Biochemist: The target is a bacterial YkuD domain-containing protein: MAVILGDGWELLVVRRFEQARKTPRGEKIRTVGTYEVYHDGVRQADPSLQGQMAESRGPGANRPRANGKRVAEGRYALATQGTPETKYHTFEYDRSERSSGRPKPGFEITVPGPRTGILVHPGTGFLASVGCLNPCTNLPDETENIDYAGSRRRVIALIDDMAAFLGRHFPSSGELFIPRGFAVIDGEP

The starting design is a 63-residue minibinder: SEEERVKEFLASVADDHGLDPDEFFEFAKSHDPAYFQEMLSADELDDNGDIVDLIDAFKKSRQ

Backbone model:
């Protein structure tokens, strides 16, 4: 069980259930949870800082590499994303909701062990990627797709809020730990 | 092969969006060859923002 500590910028993700979609190629499974943001333990009421979160199926595991699963429960440090070669950037990304806008917004959750590249980034479809987290809304059951524009808007809102709250402590370039920035991931449904 | 891996990925995308998987695959190859080559060389395939533009273009082409 992972809990908010009331220190820094904390993205709380509470996993609620798994949804299974039958397709001609087999069964797809995603985890759906809720998220909200805390500033030094104070929950942010702004609707753009709350929603649902889609992830891979469980059980949560930080090893081995490429295991196809959601990350384990924990309180994890965050890092900025982006080199010239990467798709997702925490800085100077295209601020539109357009899927063609490049670079795309995102930031990293740093988990212990061999799994790297666990990002919070925009999603679409039933589940956009393996191991990553996609902010979204309106996933009451397995028939709903992630709305890309809404997902991208939410990632941008999270980055904007994090940068504003942390101020001068927020890094100025990619691939740096974000002092006082955390994701708190709770639940194993 | 890499092309088979991309075909399986695009079929999964097509399922999510109610598209014919074979027609969508051929459309991806012809409509956006640069993106298709990007998918062939990618270590990981994901259903990201570039795929939404491809889906929208495909749907428009079928109107």
């Amino acid at each position: 069980m992972a809990v908010i500590l009331g220190d820094g910028w904390e993205l709380l993700v509470v996993r609620r259930f798994e949804q299974a979609r039958k397709t001609p190629r087999g069964e797809k499974i995603r985890t759906v949870g809720t998220y909200e943001v805390y500033h030094d333990g104070v929950r942010q009421a702004d609707p753009s800082l709350q929603g649902q979160m889609a992830e891979s199926r469980g059980p949560g595991a930080n090893r081995p590499r490429a295991n196809g699963k959601r990350v384990a429960e924990g309180r994890y440090a965050l890092a900025t994303q982006g080199t010239p070669e990467t798709k997702y950037h925490t800085f100077e990304y295209d601020r539109s909701e357009r899927s063609s806008g490049r670079p795309k917004p995102g930031f990293e959750i740093t988990v212990p062990g061999p799994r790297t590249g666990i990002l919070v980034h925009p999603g679409t479809g039933f589940l956009a990627s393996v191991g990553c987290l996609n902010p979204c809304t309106n996933l009451p059951d397995e028939t709903e797709n992630i709305d890309y524009a809404g997902s991208r808007r939410r990632v941008i809102a999270l980055i904007d809020d994090m940068a504003a709250f942390l101020g001068r402590h927020f890094p100025s370039s990619g691939e740096l730990f974000i002092p006082r920035g955390f994701a708190v991931i709770d639940g194993e449904p | 092969s890499e092309e088979e891996r991309v075909k399986e990925f695009l079929a999964s995308v097509a399922d999510d969006h109610g598209l014919d998987p074979d027609e969508f695959f051929e459309f991806a190859k012809s409509h956006d060859p640069a993106y298709f080559q990007e998918m062939l060389s990618a270590d990981e395939l994901d259903d990201n923002g570039d795929i939404v533009d491809l889906i929208d273009a495909f749907k428009k082409s079928r109107q």

Where do they meet?

Structural biologist: Mostly at the target's loops. On the binder's first helix, Asp15 pairs with target Arg25, and Asp16 with target Arg21 and Lys28. A binder loop lies against target Ala128 and Ser129. On the fourth helix, Asp50 pairs with target Arg102 and Lys104, while Val52 and Asp53 meet target Ser99. All the structures and effects we discuss are computed predictions, plausible but unverified by experiment.

Biochemist: Does H17F strengthen the binder's hold on the target?

Structural biologist: Yes, predicted binding strengthens, making this the current lead. His17, on the first helix, only grazes target Thr124, Gly125 and Asn145. Phe17 rests against Gly125, probably because glycine leaves its backbone open to a flat, nonpolar ring. Binder Asp15 loses contact with target Thr23.

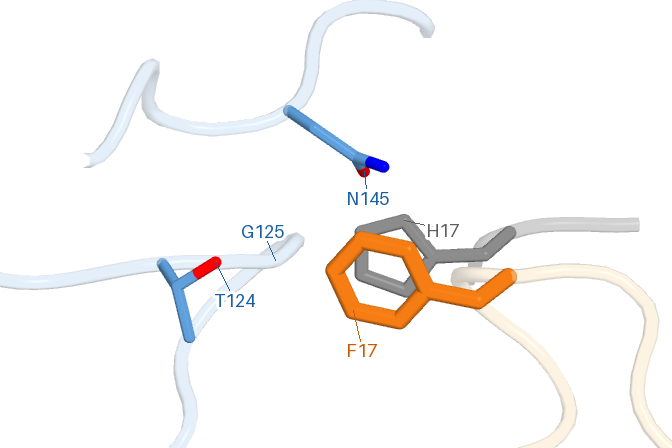
H17F, with the old side chain gray, the new one orange, and target Thr124, Gly125 and Asn145 blue. Dashes in these pictures mark polar contacts in a single prediction; the text counts only contacts that most of the models share.

Biochemist: If F17T, D46W and D53Q were the only differences from the current lead, would binding remain the same?

Structural biologist: No, it is predicted to fall sharply, and no reliable pose emerges. The mutant gives up the Phe17 ring, the loop aspartate that hydrogen-bonds to target His121, and the Asp53 charge that pairs with target Arg102. Any of these could matter.

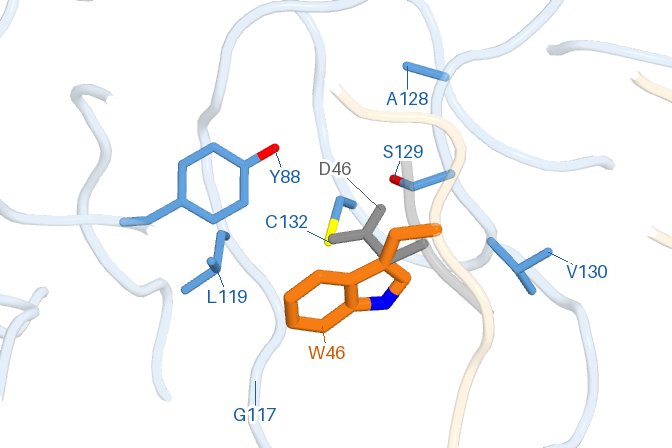
D46W near target Tyr88, Ala128 and Ser129.

Biochemist: Are D47S, D50P and D53N together bad news for binding?

Structural biologist: Yes, modelled binding suffers. Binder Ser47 keeps the backbone hydrogen bond to target Ala128, and Asn53 still bonds to target Ser99. But position 50 loses its salt bridges to target Lys87 and Arg102, and position 53 its bridge to Arg102. Lost charge is a plausible cause, though proline may also disturb the helix.

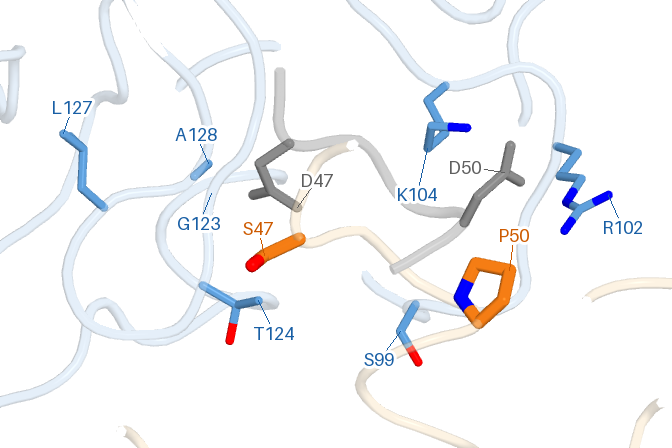
D47S and D50P with target Ser99, Arg102, Lys104 and Ala128.

Biochemist: Which direction does binding move with F17N, E38Y and D47Y?

Structural biologist: Steeply downward in the prediction, with no dependable placement of the binder. The ring against target Gly125 goes, as does the third-helix glutamate that pairs with target Lys87, while the loop gains bulk. Their effects cannot be separated.

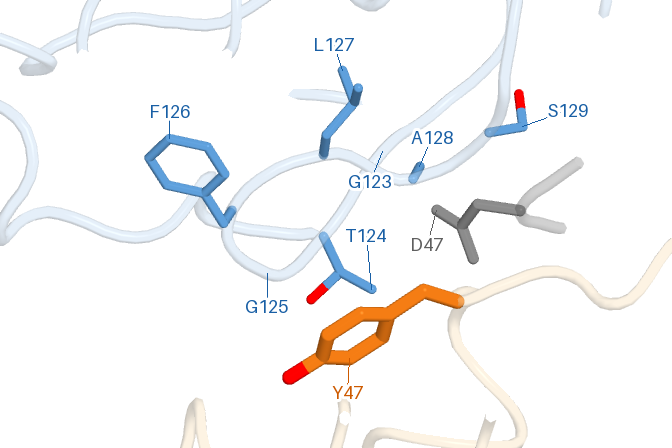
D47Y beside target Thr124, Phe126 and Ala128.

Biochemist: Is binding preserved, improved or reduced following F9L?

Structural biologist: Reduced, as modelled. At this first-helix position, both phenylalanine and leucine lie against target Ala128, so the contacts don't explain the drop.

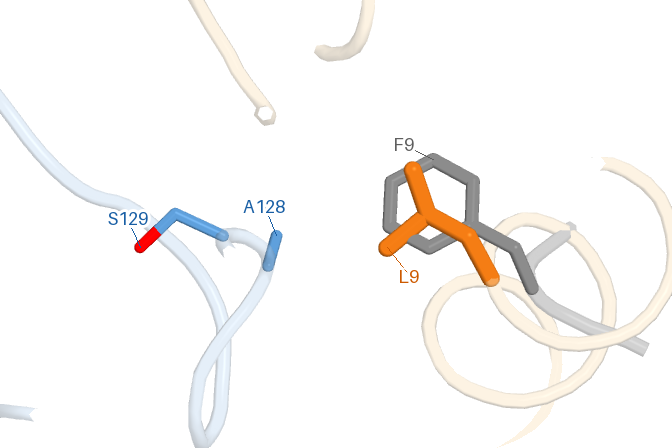
F9L next to target Ala128 and Ser129.

Biochemist: Choose one label for D16Q: beneficial, detrimental or neutral.

Structural biologist: Detrimental, severely so in the prediction, leaving no trustworthy pose. Binder Asp16 bridges target Arg21 and Lys28, nestles against Gly125 and Phe126, and hydrogen-bonds to the Phe126 backbone. Glutamine is longer and neutral, so it probably cannot reproduce that arrangement.

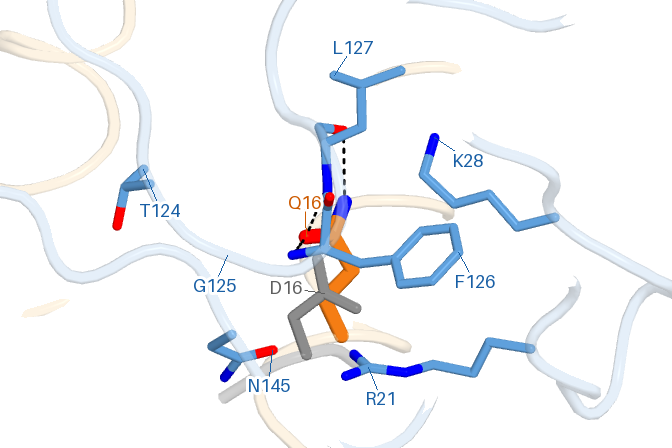
D16Q among target Arg21, Lys28 and Phe126.

Biochemist: Does D16T tighten the binder's grip?

Structural biologist: No, predicted binding gets much weaker, again without a settled pose. Threonine is compact and can hydrogen-bond, but it is branched and uncharged. Small size and polarity seem insufficient beside target Arg21 and Lys28.

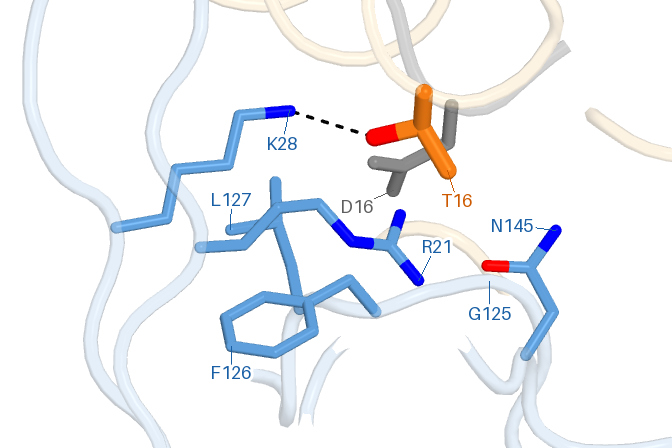
D16T with target Arg21, Lys28 and Asn145.

Biochemist: With D16Y, D47K and D50V, would binding stay the same?

Structural biologist: No, a large decrease is expected, and the binder's placement is uncertain. This mutant removes acids facing both basic patches, target Arg21 and Lys28 at one and Lys87 and Arg102 at the other, and adds a positive charge. Losing binder Asp16 might alone suffice.

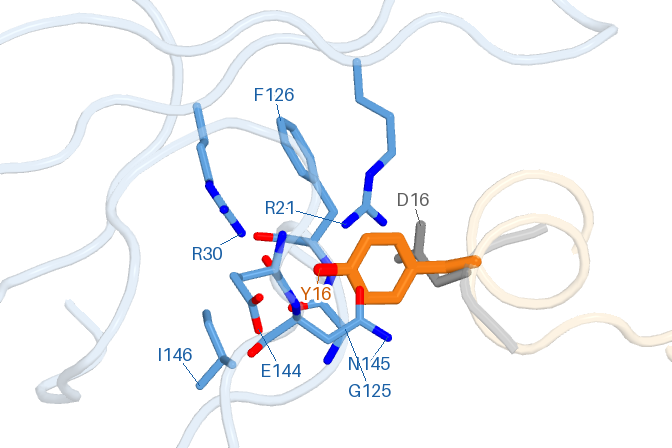
D16Y laid onto the earlier design's pose, near target Arg21, Arg30 and Phe126.

Biochemist: Frankly, is D50E bad news?

Structural biologist: No, good news: predicted binding rises, and this becomes the current lead. Binder Asp50 pairs with target Lys87 and Arg102, whereas Glu50 pairs with Arg102 and Lys104 in a shifted pose. The same charge with longer reach may suit this patch. Binder Glu38 gains a bridge to target Arg102, and the Gly49 backbone bonds to target Ser99, although binder Asp43, Glu44 and Asp53 lose salt bridges.

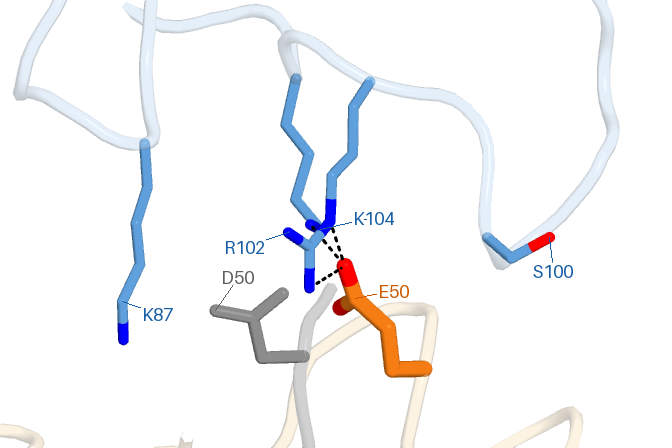
D50E with target Lys87, Arg102 and Lys104.

Biochemist: Which way does binding go with A11S, G49R and V52A?

Structural biologist: Downward, by prediction. Binder Ser11 touches target Arg25 just as alanine does. The pose moves, and the backbone at loop position 49 switches from target Ser99 to Tyr88. Ala52 keeps target Thr124 and Tyr148 but loses Ser99, and binder Asp53 loses hydrogen bonds to target Ser99 and Ser100. Loosening around those serines may be the cost.

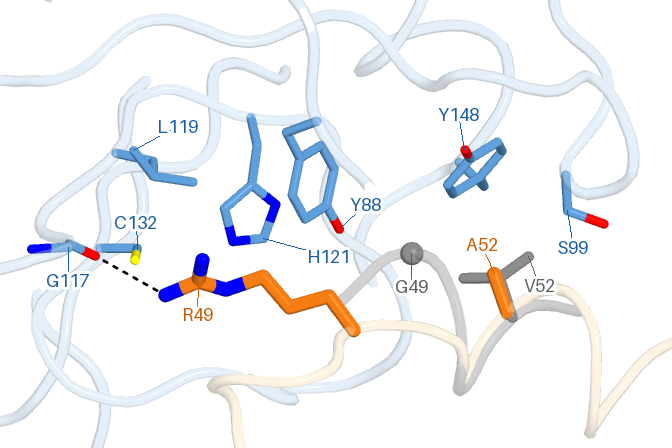
G49R and V52A, with the old binder laid onto the new pose, near target Tyr88, Ser99 and Tyr148.

Biochemist: Does N48G preserve, improve or reduce binding?

Structural biologist: It reduces computed binding. Binder Asn48 only brushes target Thr124 and Tyr148, and glycine's contacts are also faint. However, the neighbouring Gly49 loses its bond to target Ser99, and Asp53 replaces Glu38 in pairing with target Arg102. Glycine may leave the loop too flexible.

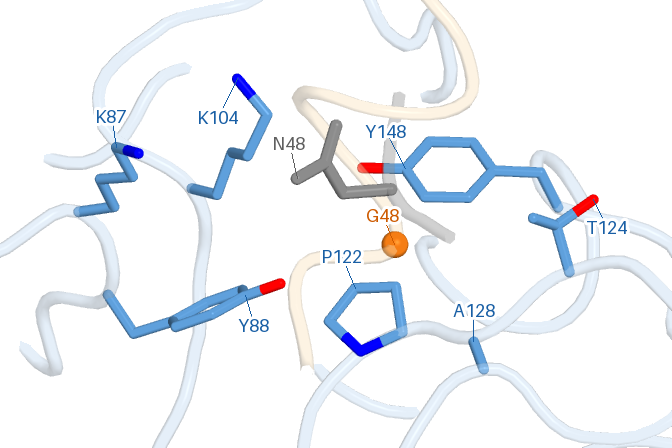
N48G near target Tyr88, Thr124 and Tyr148.

Biochemist: Would you call G49F beneficial, detrimental or neutral?

Structural biologist: Strongly detrimental, as predicted. The backbone bond from binder Gly49 to target Ser99 disappears as the pose shifts, and the new ring merely skims target Lys87 and Tyr88. This turn may need glycine's small size or backbone freedom.

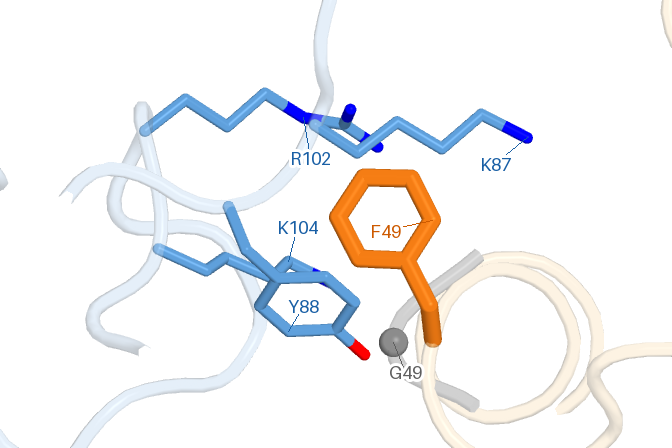
G49F, with the old binder laid onto the new pose, beside target Lys87 and Tyr88.

Biochemist: Does D47E strengthen the hold?

Structural biologist: No, modelled binding gets far weaker. Binder Asp47 has no consistent target contact in the current lead. Glu47 reaches target Thr124, but the binder loses links from Glu38, Gly49 and Asp53 to target Arg102, Ser99 and Ser100, respectively. Even a change that keeps the charge can apparently unsettle its surroundings.

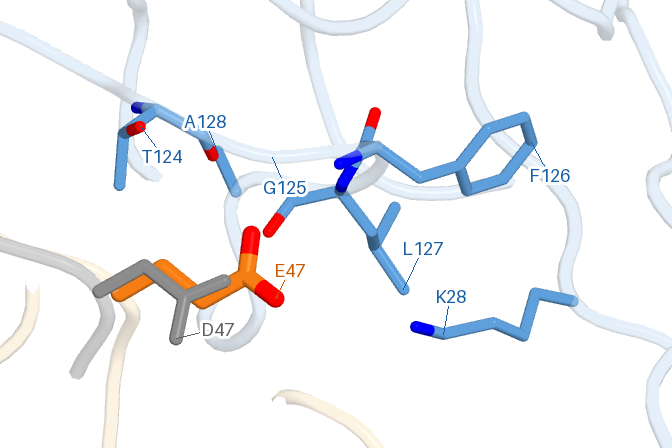
D47E alongside target Thr124, Gly125 and Ala128.

Biochemist: If only S12D, L19M and G49A differed, would binding hold steady?

Structural biologist: No, it is expected to drop greatly. Binder position 12 keeps its backbone bond to target Lys28 but loses the side-chain one. Loop position 19 has no lasting target contact either way. Ala49 touches target Lys104 instead of bonding to Ser99. That fits a preference for glycine, without isolating it.

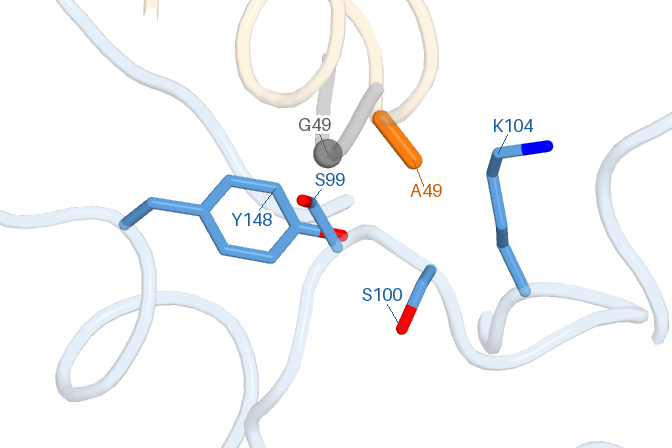
G49A near target Ser99, Ser100 and Lys104.

Biochemist: Do A11I, D15A and E50Q spell trouble?

Structural biologist: Yes, predicted binding suffers badly, and no convincing pose remains. Binder Ala15 cannot form a salt bridge with target Arg25, nor Gln50 with target Arg102 and Lys104. Ile11 also adds bulk beside Arg25. Neutralizing both acids is a likely contributor.

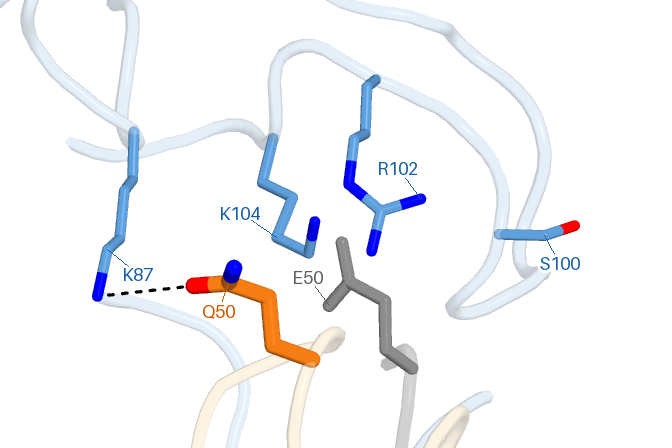
E50Q with target Lys87, Arg102 and Lys104.

Biochemist: In which direction does V52Y move binding?

Structural biologist: Far downward, as computed. Like valine, tyrosine lies against target Ser99, Thr124 and Tyr148, but the binder shifts. Gly49 loses its bond to target Ser99, and Glu50 its bridge to target Lys104. The ring is probably too large to fit without displacing its neighbours.

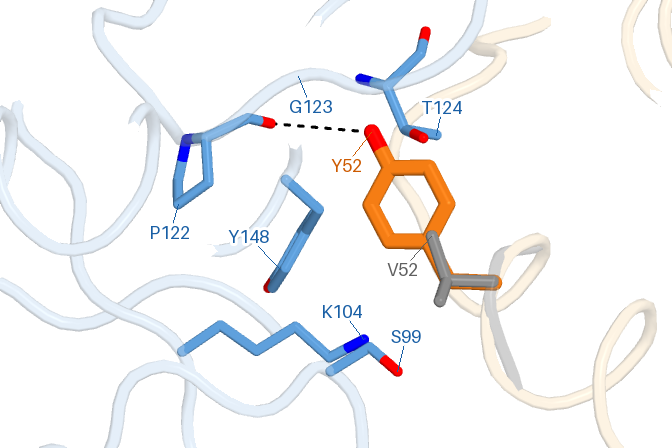
V52Y, with the old binder laid onto the new pose, among target Ser99, Thr124 and Tyr148.

Biochemist: After N48Y, is binding preserved, improved or reduced?

Structural biologist: Greatly reduced, in the prediction. Where asparagine makes only glancing contacts, binder Tyr48 presses on target Ala128 and Ser129. The pose changes, Gly49 trades target Ser99 for Tyr88, and Asp53 loses a bond to target Ser100. The added packing seems to pull the loop out of position.

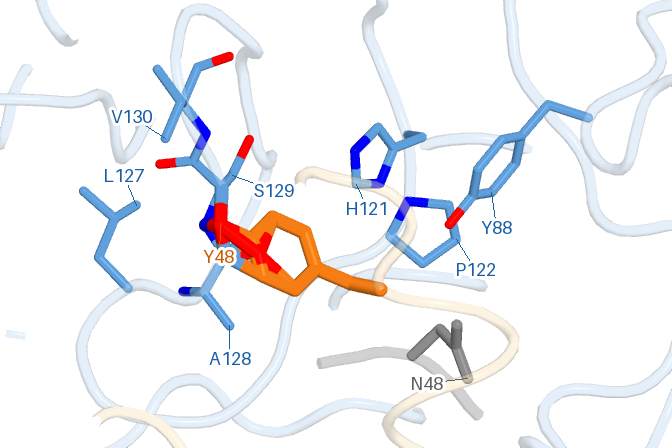
N48Y near target Tyr88, Ala128 and Ser129.

Biochemist: Pick a label for F9Y, P21A and D47F together: beneficial, detrimental or neutral.

Structural biologist: Beneficial, by prediction, so this mutant becomes the current lead. Direct contacts explain little. Binder position 9 has no stable target contact before or after, second-helix position 21 still grazes target Arg25, and Phe47 just brushes target Lys87, Arg102 and Lys104. Nearby, binder Asp46 gains contacts with target Lys87 and Tyr88, and Asn48 bonds to Tyr88, while Gly49 loses target Ser99 and Val52 loses target Thr124. A resettled loop may be responsible, but no single change can take the credit.

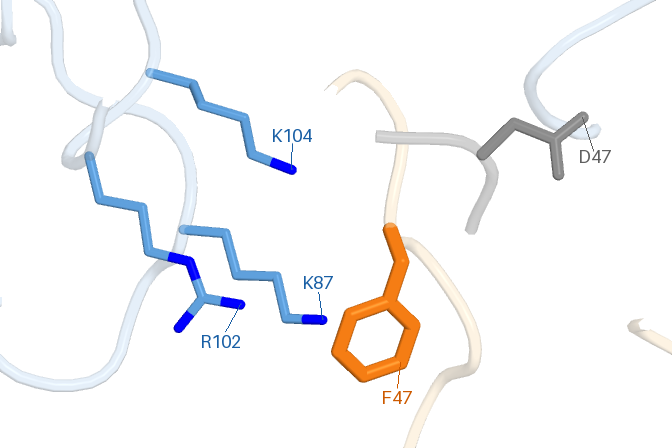
D47F, with the old binder laid onto the new pose, near target Lys87, Arg102 and Lys104.

Biochemist: Which design is best overall?

Structural biologist: That one, carrying F9Y, H17F, P21A, D47F and D50E. It is predicted to bind far better than the start, with a confidently modelled interface: SEEERVKEYLASVADDFGLDADEFFEFAKSHDPAYFQEMLSADELDFNGEIVDLIDAFKKSRQ

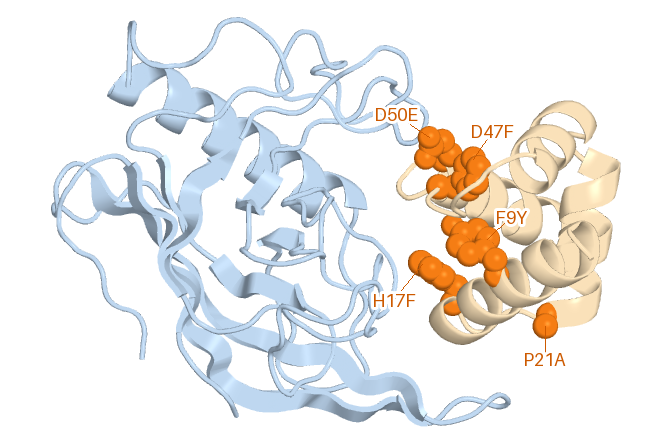
The final complex, with the target pale blue, the binder pale orange, and side chains that differ from the start as orange spheres.

Biochemist: So what does this target want from a binder?

Structural biologist: The predictions favor acids facing its two basic patches. On the first helix, keep Asp16 for target Arg21, Lys28 and the Phe126 backbone, since neither glutamine nor threonine substitutes. Phenylalanine beats histidine at position 17, against target Gly125. Binder Ser12 and Asp15 engage target Lys28 and Arg25, though neither is changed alone.

At the other patch, glutamate is favored over aspartate at binder position 50, reaching target Arg102 and Lys104, with Glu38 also pairing with Arg102. Beside it, a modest hydrophobic Val52 rests on target Ser99, and Asp53 hydrogen-bonds to target Ser99 and Ser100.

In the binder's loop, the favored design has polar Asp46 and Asn48 bonding to target Tyr88, and glycine at 49. Phenylalanine is accommodated at 47, at least with its companion changes, whereas glutamate alone is disfavored. The predictions argue against neutralizing the interface acids, putting leucine at 9 or glycine at 48, and placing aromatic rings at 48, 49 or 52, where extra bulk appears to displace the surrounding polar contacts.